Designing a nanobody against 4a-hydroxytetrahydrobiopterin dehydratase

The site on this stramenopile 4a-hydroxytetrahydrobiopterin dehydratase posed a problem of mixed chemistry. A binder had to cover a helix bearing a glutamate and several small side chains, a cluster of hydrophobic residues, and an arginine-bearing loop, while replacing the hydrogen bonds that any buried polar group had made with water.

Target sequence: MLSLRKLSASPLVLVARGLSTRVTPTLLTETERAVAFQQITGAWQRVPERDAIRRSFEFRDFNEAWGFMGRSALLAEQMGHHPEWFNVYNRVDVTLSTHDCGGLSKNDIDMAIAMNSYAQAV

Starting nanobody: EVQLVESGGGLVQPGRSLTLSCAASGFTSSSDLMGWYRQAPGKQRELVAAIHGSDIYYADSVKGRFTISRDNAKNSIYLQMNSLRPEDTALYYCARDNRESTPFEWVWGQGTQVTVSS

A model of the two together, with the target as the first chain:
């Protein structure tokens, strides 16, 4: 019990306690990208001529798409980091990038991982 | 077409060293992220080391024992593996990423087997 704080990968409550609230995002280095991209490879793609990642999600119907967007929007507000996205019926096109650092940061990767999980849970 | 050819694998005793080599064709290496991955039987492929210019990454399990290096004139990267342990036994893959590619798509070699056995 005494070391639970050292396991900061635990549930939202521990992450959301604000002790290490968002610092100014920094641009991922190339080797940091290697680590990050293996977590999202096969699903997310680079955007041509922009330091951003993009994925198109396609759901069974609008209810599933809206549930995905609703859950993602709540996380985005909690993180203070919001996607660029577009929805038509059952399709949601998502682009992630961090304006504050002019490209990809850890926030974009964390959001992408969460969105992958939310898409599977619909 | 980019091709990656690994060499240097083999059977060695614990505590010994090996050097893996990866020769690449079809690109200029200064702009490309490259690395070494390994996959043990029944496990997921894991990143061992990566290099882009002076930006170098090592997995915690190999820090201090393995060294990645690059020879741009030969379009090659190397992995010096010292103090080898049985848990380093795996198929080792060279990998290359080209930032000009739209998909996150590693170009993989065929792999070279490293077996550390007493």
């Amino acid at each position: 019990m005494l070391s639970l704080r050292k396991l900061s990968a635990s549930p939202l409550v521990l992450v959301a306690r604000g002790l290490s609230t968002r610092v100014t995002p920094t641009l991922l280095t190339e080797t940091e990208r290697a680590v990050a991209f293996q977590q999202i490879t096969g699903a997310w793609q680079r955007v041509p001529e922009r330091d951003a990642i993009r994925r198109s999600f396609e759901f069974r119907d609008f209810n599933e798409a809206w549930g995905f967007m609703g859950r993602s929007a709540l996380l985005a507000e909690q993180m203070g980091h919001h996607p660029e996205w577009f929805n038509v019926y059952n399709r949601v096109d998502v682009t992630l990038s961090t304006h504050d650092c002019g490209g990809l940061s850890k926030n974009d990767i964390d959001m992408a991982i969460a969105m992958n999980s939310y898409a599977q849970a619909v | 077409e980019v091709q990656l050819v690994e060499s240097g694998g083999g059977l060695v005793q614990p505590g010994r060293s090996l050097t893996l080599s990866c020769a690449a064709s079809g690109f200029t290496s200064s702009s490309d992220l490259m690395g070494w991955y390994r996959q043990a039987p029944g496990k997921q492929r894991e990143l061992v080391a990566a290099i882009h210019g002076s930006d170098i990454y090592y997995a915690d399990s190999v820090k201090g024992r393995f060294t990645i290096s690059r020879d741009n004139a030969k379009n090659s990267i190397y992995l010096q593996m010292n103090s080898l342990r049985p848990e380093d036994t795996a198929l080792y893959y060279c990998a290359r990423d080209n930032r000009e590619s739209t998909p996150f798509e590693w170009v993989w070699g065929q792999g070279t087997q490293v077996t550390v056995s007493s």

All structures and binding effects described here were computed rather than measured. Residues are numbered sequentially along each chain, not by an antibody scheme.

In the starting model, the nanobody's CDR1, CDR2 and framework met the target helix around Glu30, Thr31, Ala34 and Val35, while CDR3 reached across to target Phe37 and the loop from Thr41 to Pro48. Each mutant was made from, and compared with, the best design so far, called the reference.

Mutant 1. Predicted binding with Leu33→Thr in CDR1 worsened. The leucine had rested against target Glu30, Thr31 and Ala34, whereas threonine only grazed Glu30. The shorter, more polar side chain probably left that part of the helix less well covered. The starting design remained the reference.

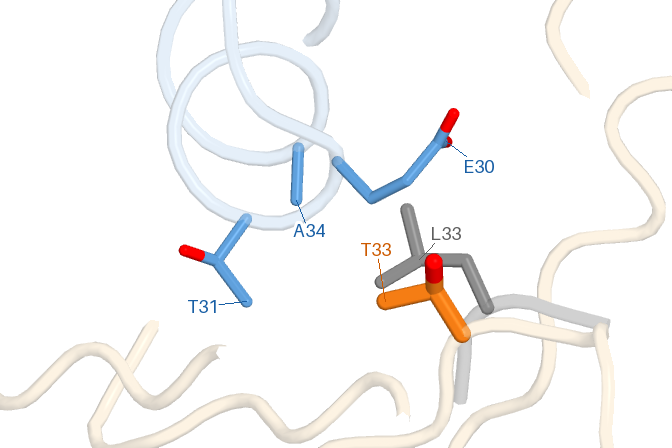
Leu33→Thr beside target Glu30, Thr31 and Ala34, with the old side chain in gray, the new one in orange and target residues in blue. The close-ups each come from a single predicted structure, whose polar contacts are dashed; a bond that most other predictions lack is treated as absent in the text.

Mutant 2. Upon Trp106→Leu in CDR3, the complex was predicted to form less readily. The tryptophan had lain against target Ala34, but leucine found no lasting partner, and binder Leu33 lost its own contact with Ala34. Reaching so small a residue from this position may have required the broad indole ring. Trp106 stayed.

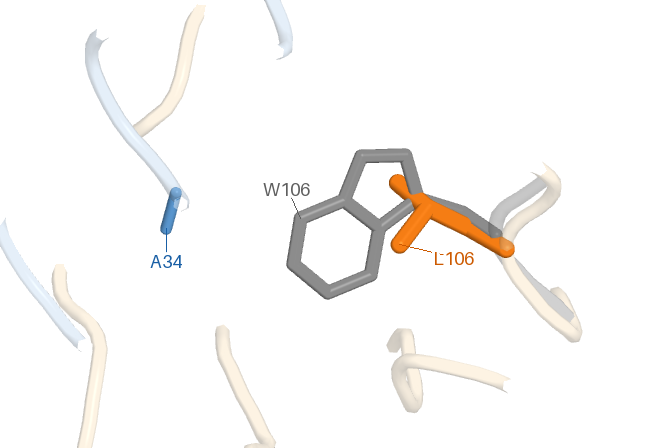
Trp106→Leu, shown with target Ala34.

Mutant 3. With Pro103→Glu + Phe104→Leu included in CDR3, the nanobody was expected to outbind the reference. Proline had only brushed target Gln45 and Arg46. Glutamate lay along Gln45 and hydrogen-bonded to it, while its backbone bonded to Arg46. Leucine kept the phenylalanine's contacts with target Phe37, Ile40, Thr41, Trp44 and Arg46, though not those with Gln45 and Ile53. The new hydrogen bonds offered a plausible explanation, but neither change was tested alone. This mutant became the reference.

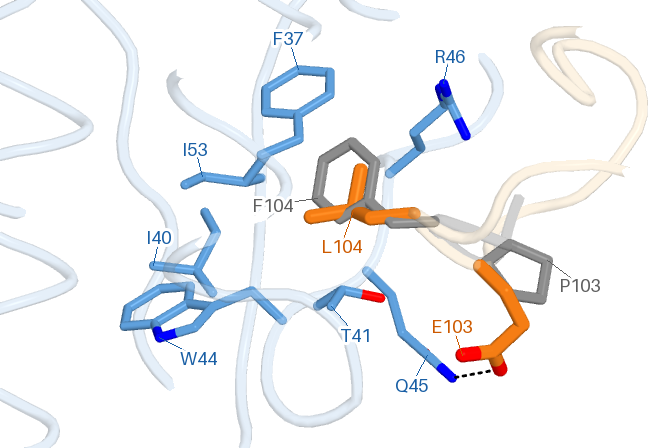
Pro103→Glu + Phe104→Leu among target residues including Phe37, Trp44, Gln45 and Arg46.

Mutant 4. The computed effect of Leu33→His + Tyr57→His + Glu103→Arg on binding was a large reduction. In the reference, these positions had touched target Glu30 and Thr31, Thr31 and Val35, and Gln45 and Arg46, respectively. The mutant could not be placed reliably on the target, so its contacts were unknown. Disturbing the contacts with helix and loop together may have been too much, and none of the changes was kept.

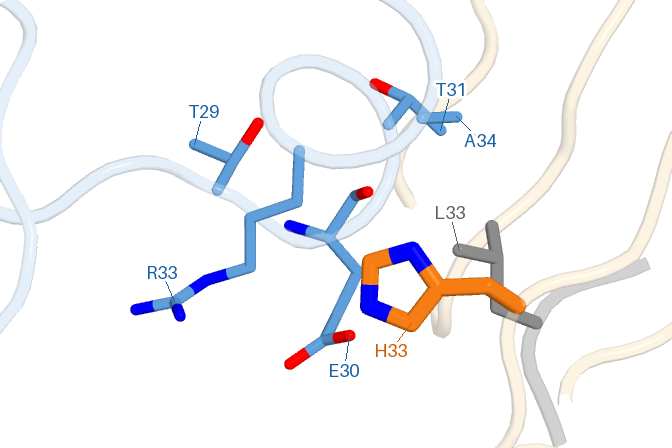
Leu33→His, laid onto the earlier design's pose, near target Thr29, Glu30, Thr31, Arg33 and Ala34.

Mutant 5. Modelled binding with Ile56→Leu + Asp97→Ala + Asn98→Thr fell sharply, and the reference stood. Binder Asp97 had formed a salt bridge with target Arg46, although it also sat near the like-charged Glu30. Binder Ile56 and Asn98 had only skimmed target Thr31 and Arg46, respectively. Removing the charge was one possible cause, but without a trustworthy model of the complex the changes could not be told apart.

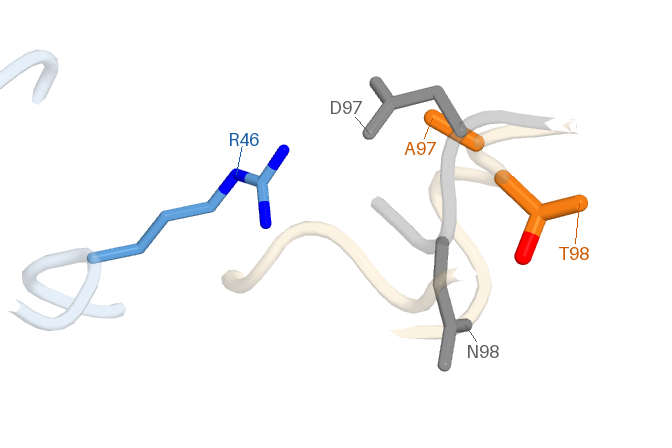
Asp97→Ala + Asn98→Thr, laid onto the earlier design's pose, beside target Arg46.

Mutant 6. Upon Leu33→Thr, now in the background of mutant 3, the complex was predicted to form about as readily as before. Contact with target Glu30 and Thr31 dwindled to a light touch on Glu30, and binder Glu103 no longer lay against target Gln45. Leu33 had already lost target Ala34 in this reference, which may explain why shortening it cost less than in mutant 1. The change was not adopted.

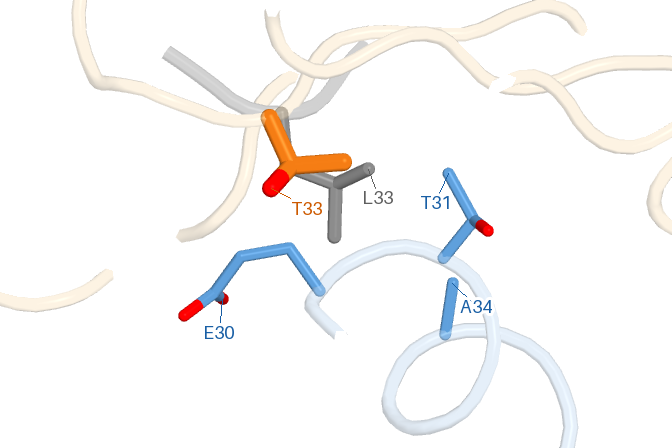
Leu33→Thr, shown with target Glu30, Thr31 and Ala34.

Mutant 7. Carrying Asp55→Glu in CDR2, the nanobody was expected to bind less well than the reference. Aspartate had hydrogen-bonded to target Thr29 and Thr31 and to the backbone of Glu30 and Thr31, at the start of the helix, where free amide groups typically welcome a carboxylate. Glutamate kept most of this but missed the Glu30 backbone, and binder Ala50 came away from target Thr31. With the charge unchanged, the extra methylene probably spoiled the fit. Asp55 was retained.

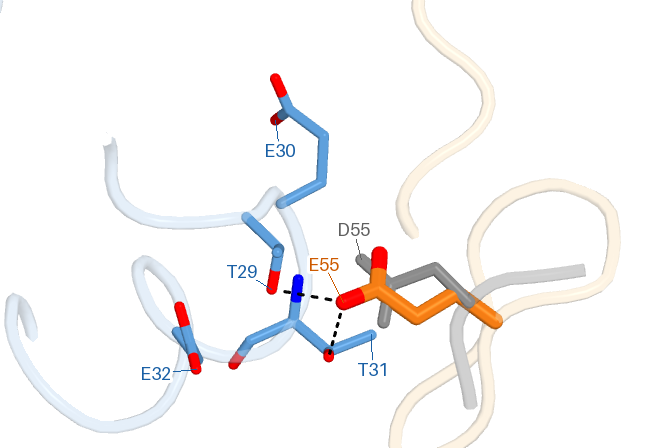
Asp55→Glu next to target Thr29, Glu30, Thr31 and Glu32.

Mutant 8. The predicted effect of Ala50→Arg + Asp55→Tyr + Asn98→Ser, judged against the reference, was a steep loss of binding. Binder Ala50 and Asp55 had both sat against target Thr31, while Asn98 had scarcely reached target Arg46. No dependable arrangement emerged for the mutant. Bulky side chains could have crowded Thr31, and tyrosine lacked the carboxylate that had capped the helix. The set was dropped.

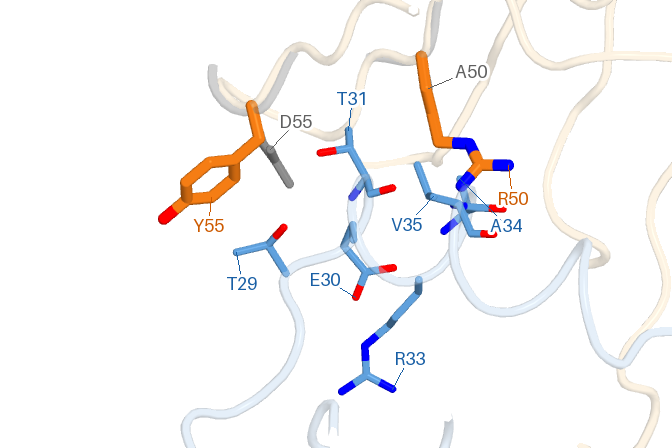
Ala50→Arg + Asp55→Tyr, laid onto the earlier design's pose, with target residues including Thr29, Glu30, Thr31 and Val35.

Mutant 9. Computed binding with Ala50→Thr + His52→Lys + Tyr57→Asn worsened greatly. Together the original CDR2 residues had covered target Glu30, Thr31 and Val35. Lysine might have paired with Glu30, but the mutant's position was too uncertain to show any such contact. Losing the histidine and tyrosine rings perhaps removed surfaces that suited the helix. The reference was unchanged.

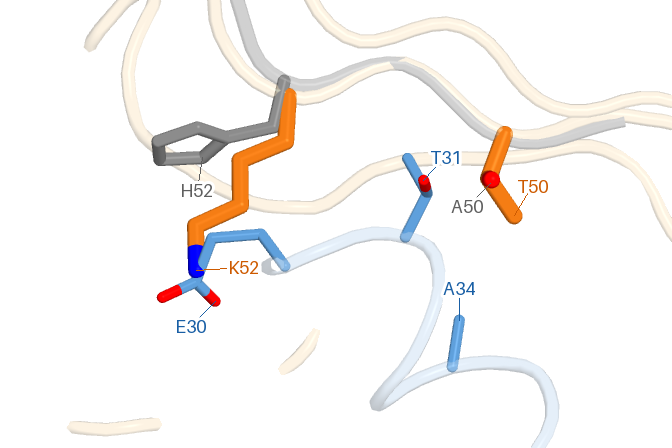
Ala50→Thr + His52→Lys, laid onto the earlier design's pose, near target Glu30, Thr31 and Ala34.

Mutant 10. Upon Ile51→Phe + Glu103→Asp + Leu104→Phe, the complex was predicted to form far less readily. Binder Ile51 had hardly met target Thr31, Glu103 had bonded to target Gln45, and Leu104 had occupied the hydrophobic cluster. The new contacts could not be established. Since the starting design had accommodated Phe104, suspicion fell more on the shorter acid at 103 or the added bulk at 51, though neither was isolated. Nothing was carried forward.

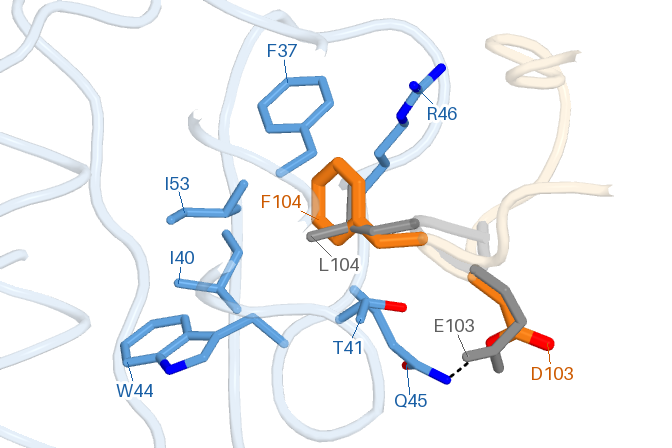
Glu103→Asp + Leu104→Phe with target residues including Phe37, Trp44, Gln45 and Arg46.

Mutant 11. With Ala50→Thr + Thr102→Lys + Leu104→Val included, the nanobody was expected to fall far short of the reference. Binder Ala50 had touched target Thr31, and Thr102 had paired backbone to backbone with target Arg46 while leaning on Pro48. Valine may have been too short to replace leucine against target Phe37, Ile40 and Trp44, but there was no reliable structure to confirm this. The mutant was set aside.

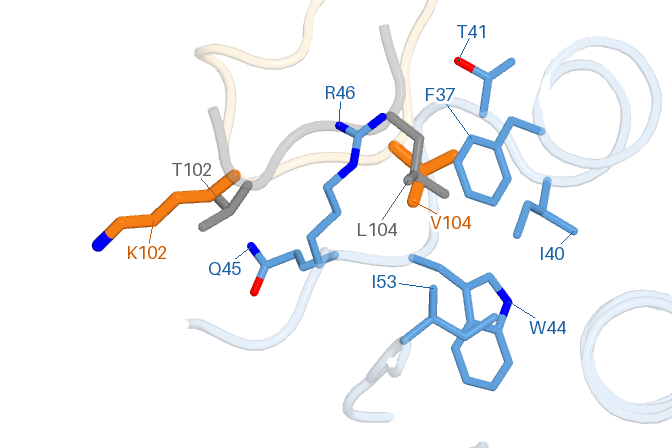
Thr102→Lys + Leu104→Val with target residues including Phe37, Ile40, Trp44 and Arg46.

Mutant 12. The effect of His52→Gln in CDR2 on modelled binding was a large reduction. Glutamine lay against target Glu30 as histidine had, but binder Asp55 lost its hydrogen bond to the Glu30 backbone, the same bond that had gone in mutant 7. The ring may have helped hold CDR2 in register with the helix, although so small a difference in contacts did not fully explain the drop. His52 stayed.

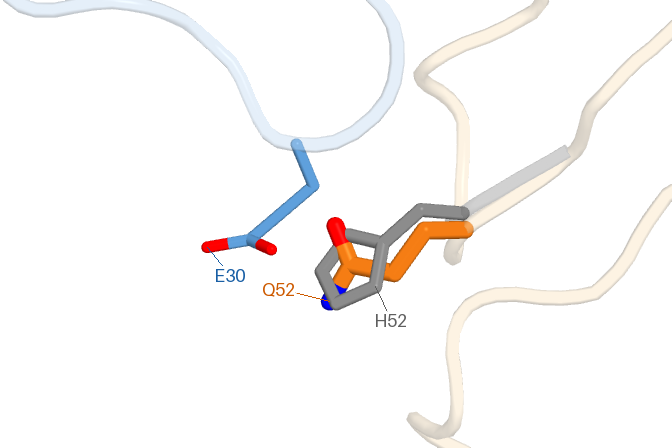
His52→Gln beside target Glu30.

Mutant 13. Predicted binding with Ala50→Leu + Glu103→Tyr held roughly level. Leucine still met target Thr31, and tyrosine kept the packing against target Gln45 and the backbone bond to Arg46. The hydrogen bond to Gln45 now came from binder Thr102 instead. Framework Leu47 traded target Ala34 and Val35 for Gln38, and binder Arg99 lost its salt bridge to target Glu30. Gains and losses apparently cancelled, and the reference stood.

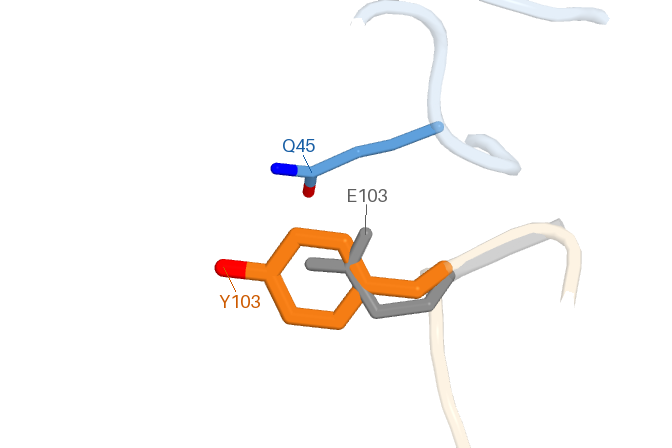
Glu103→Tyr beside target Gln45.

Mutant 14. Upon Leu104→Trp, the modelled complex formed less readily. Tryptophan still touched target Phe37 and Arg46, but gave up the leucine's contacts with Ile40, Thr41 and Trp44, along with the backbone hydrogen bond to Thr41. The indole was probably too large to settle into the cluster, so a bigger side chain engaged less of the target. Leu104 was retained.

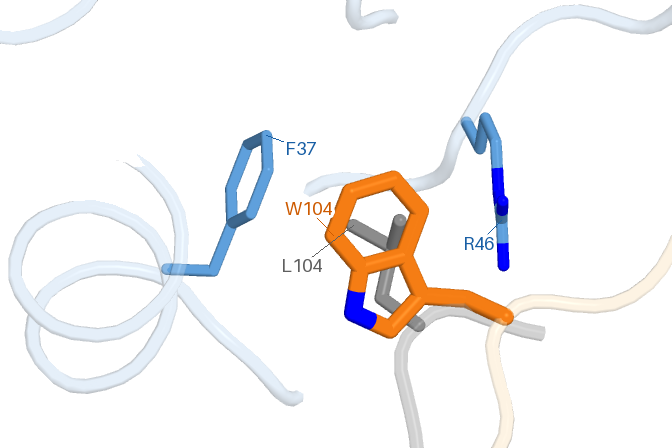
Leu104→Trp with target Phe37 and Arg46, the old binder laid onto the new pose.

Mutant 15. Carrying Leu33→Thr + Thr102→Val + Glu105→Asp, the nanobody was predicted to outbind the reference. Valine preserved the backbone pairing with target Arg46 and lay against Gln45 instead of Pro48. Binder Thr33 only grazed target Glu30, and position 105 remained at the fringe of target Thr41. Framework Tyr37 gained contact with target Gln38, while binder Asp97 lost its salt bridge to target Arg46. Because Leu33→Thr alone had been neutral in this background, the gain presumably came from the CDR3 changes or from the combination. This mutant became the reference.

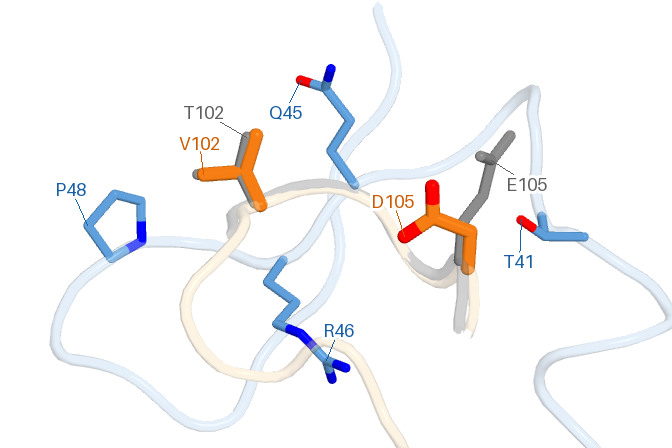
Thr102→Val + Glu105→Asp near target Thr41, Gln45, Arg46 and Pro48.

Mutant 16. The computed effect of Asn98→Glu in CDR3, judged against the new reference, was a reduction in binding. Both side chains made only glancing contact with target Arg46. Binder Asp97 regained its salt bridge to that arginine and Asp105 gained hydrogen bonds to target Thr41, while Glu103 lost its packing against target Gln45. These contacts did not readily explain the result, though another acid in an already acidic loop may have been unfavorable. Asn98 stayed.

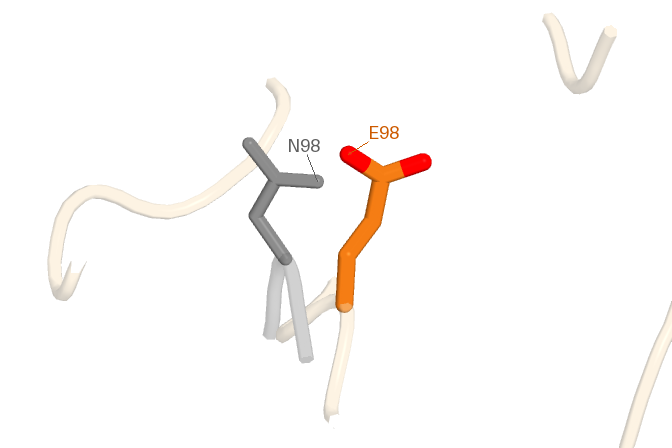
Asn98→Glu, with no target residue near enough to be drawn.

Mutant 17. Predicted binding with Asp55→Ser + Glu103→Pro + Leu104→Phe worsened severely. The changes removed the carboxylate that had bonded to target Thr29, Glu30 and Thr31, and restored the starting residues opposite target Gln45 and the hydrophobic cluster. The mutant had no well-defined placement. Its CDR3 pair had already been the less favored one, and serine probably compounded that by capping the helix poorly. The reference was kept.

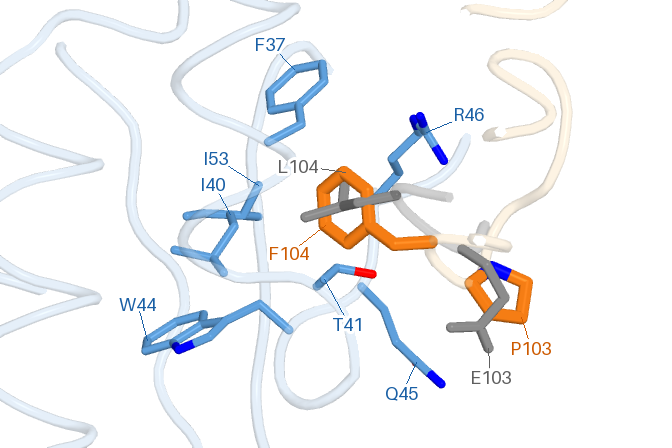
Glu103→Pro + Leu104→Phe with target residues including Phe37, Trp44, Gln45 and Ile53.

Mutant 18. Upon His52→Glu + Val102→Thr + Trp106→Phe, the complex was expected to form much less readily. The original residues had met target Glu30, Gln45 and Arg46, and Ala34, respectively, but the mutant's contacts could not be modelled with confidence. An acid beside target Glu30 would likely be repelled, and replacing either binder His52 or Trp106 alone had already been costly. The changes were discarded.

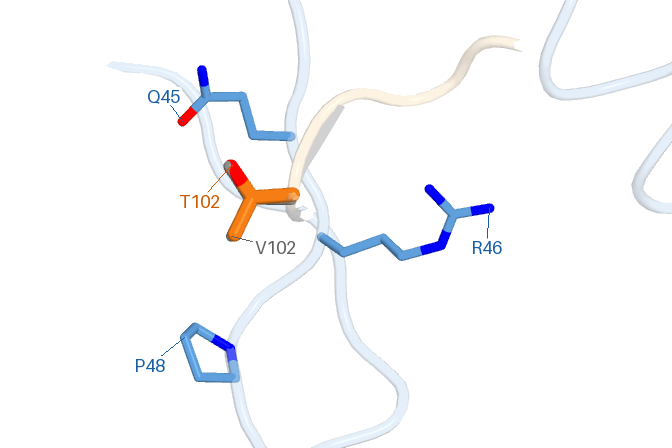
Val102→Thr near target Gln45, Arg46 and Pro48.

Mutant 19. With Asp32→Tyr included in CDR1, the nanobody was predicted to outbind the reference. Neither residue made a persistent contact with the target. Elsewhere, the backbone of binder Asn98 gained a hydrogen bond to target Arg46, and framework Tyr37 let go of target Gln38. The contacts gave no clear explanation, and the effect may have been indirect, through loop shape or reduced negative charge. The change was kept.

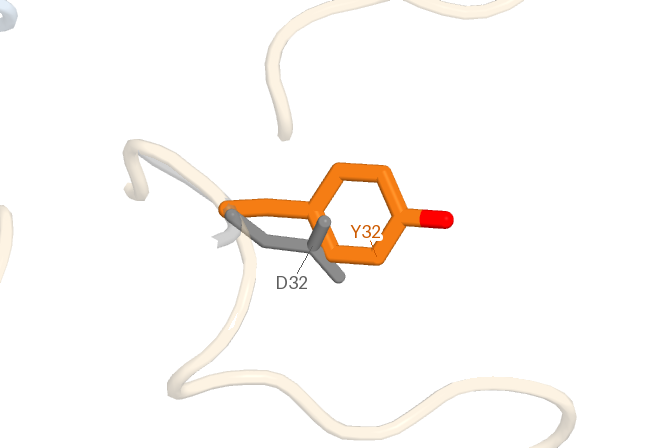
Asp32→Tyr, with no target residue near enough to be drawn.

The best design overall was mutant 19, which carried Asp32→Tyr + Leu33→Thr + Thr102→Val + Pro103→Glu + Phe104→Leu + Glu105→Asp. Its predicted binding was far better than that of the starting nanobody, and its interface was modelled with confidence.

Final sequence: EVQLVESGGGLVQPGRSLTLSCAASGFTSSSYTMGWYRQAPGKQRELVAAIHGSDIYYADSVKGRFTISRDNAKNSIYLQMNSLRPEDTALYYCARDNRESVELDWVWGQGTQVTVSS

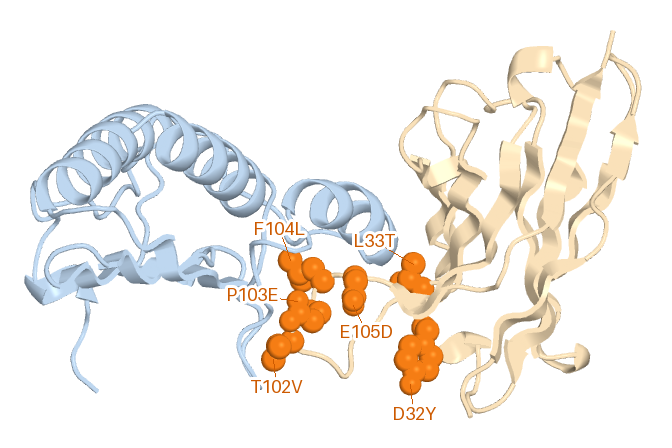
The whole final complex, with the target in pale blue, the nanobody in pale orange and the side chains that differ from the start as orange spheres.

At the target helix, the predictions favored a close fit from CDR2: a short carboxylate, Asp55, bonding to target Thr29, Glu30 and Thr31, and the His52 ring against Glu30. They also favored the large aromatic Trp106 of CDR3 over target Ala34. Binder Leu47, Ala50 and Tyr57 covered the helix's small side chains, and Arg99 paired with target Glu30, although none of these was tested alone.

At the target loop, the favored design held Arg46 through the backbone of binder residues 98 and 101 to 103, and did without the Asp97 salt bridge. Binder Val102 offered target Gln45 a nonpolar surface and Glu103 offered it a hydrogen bond, while the medium-sized hydrophobic Leu104 sat among target Phe37, Ile40, Trp44 and Ile53. Away from the interface, tyrosine was preferred to aspartate at binder position 32.

The predictions argued against lengthening binder Asp55, replacing His52, shrinking Trp106, or placing tryptophan at 104 or glutamate at 98. On the whole they favored preserving the CDR2 contacts with the helix while adjusting how CDR3 met the loop.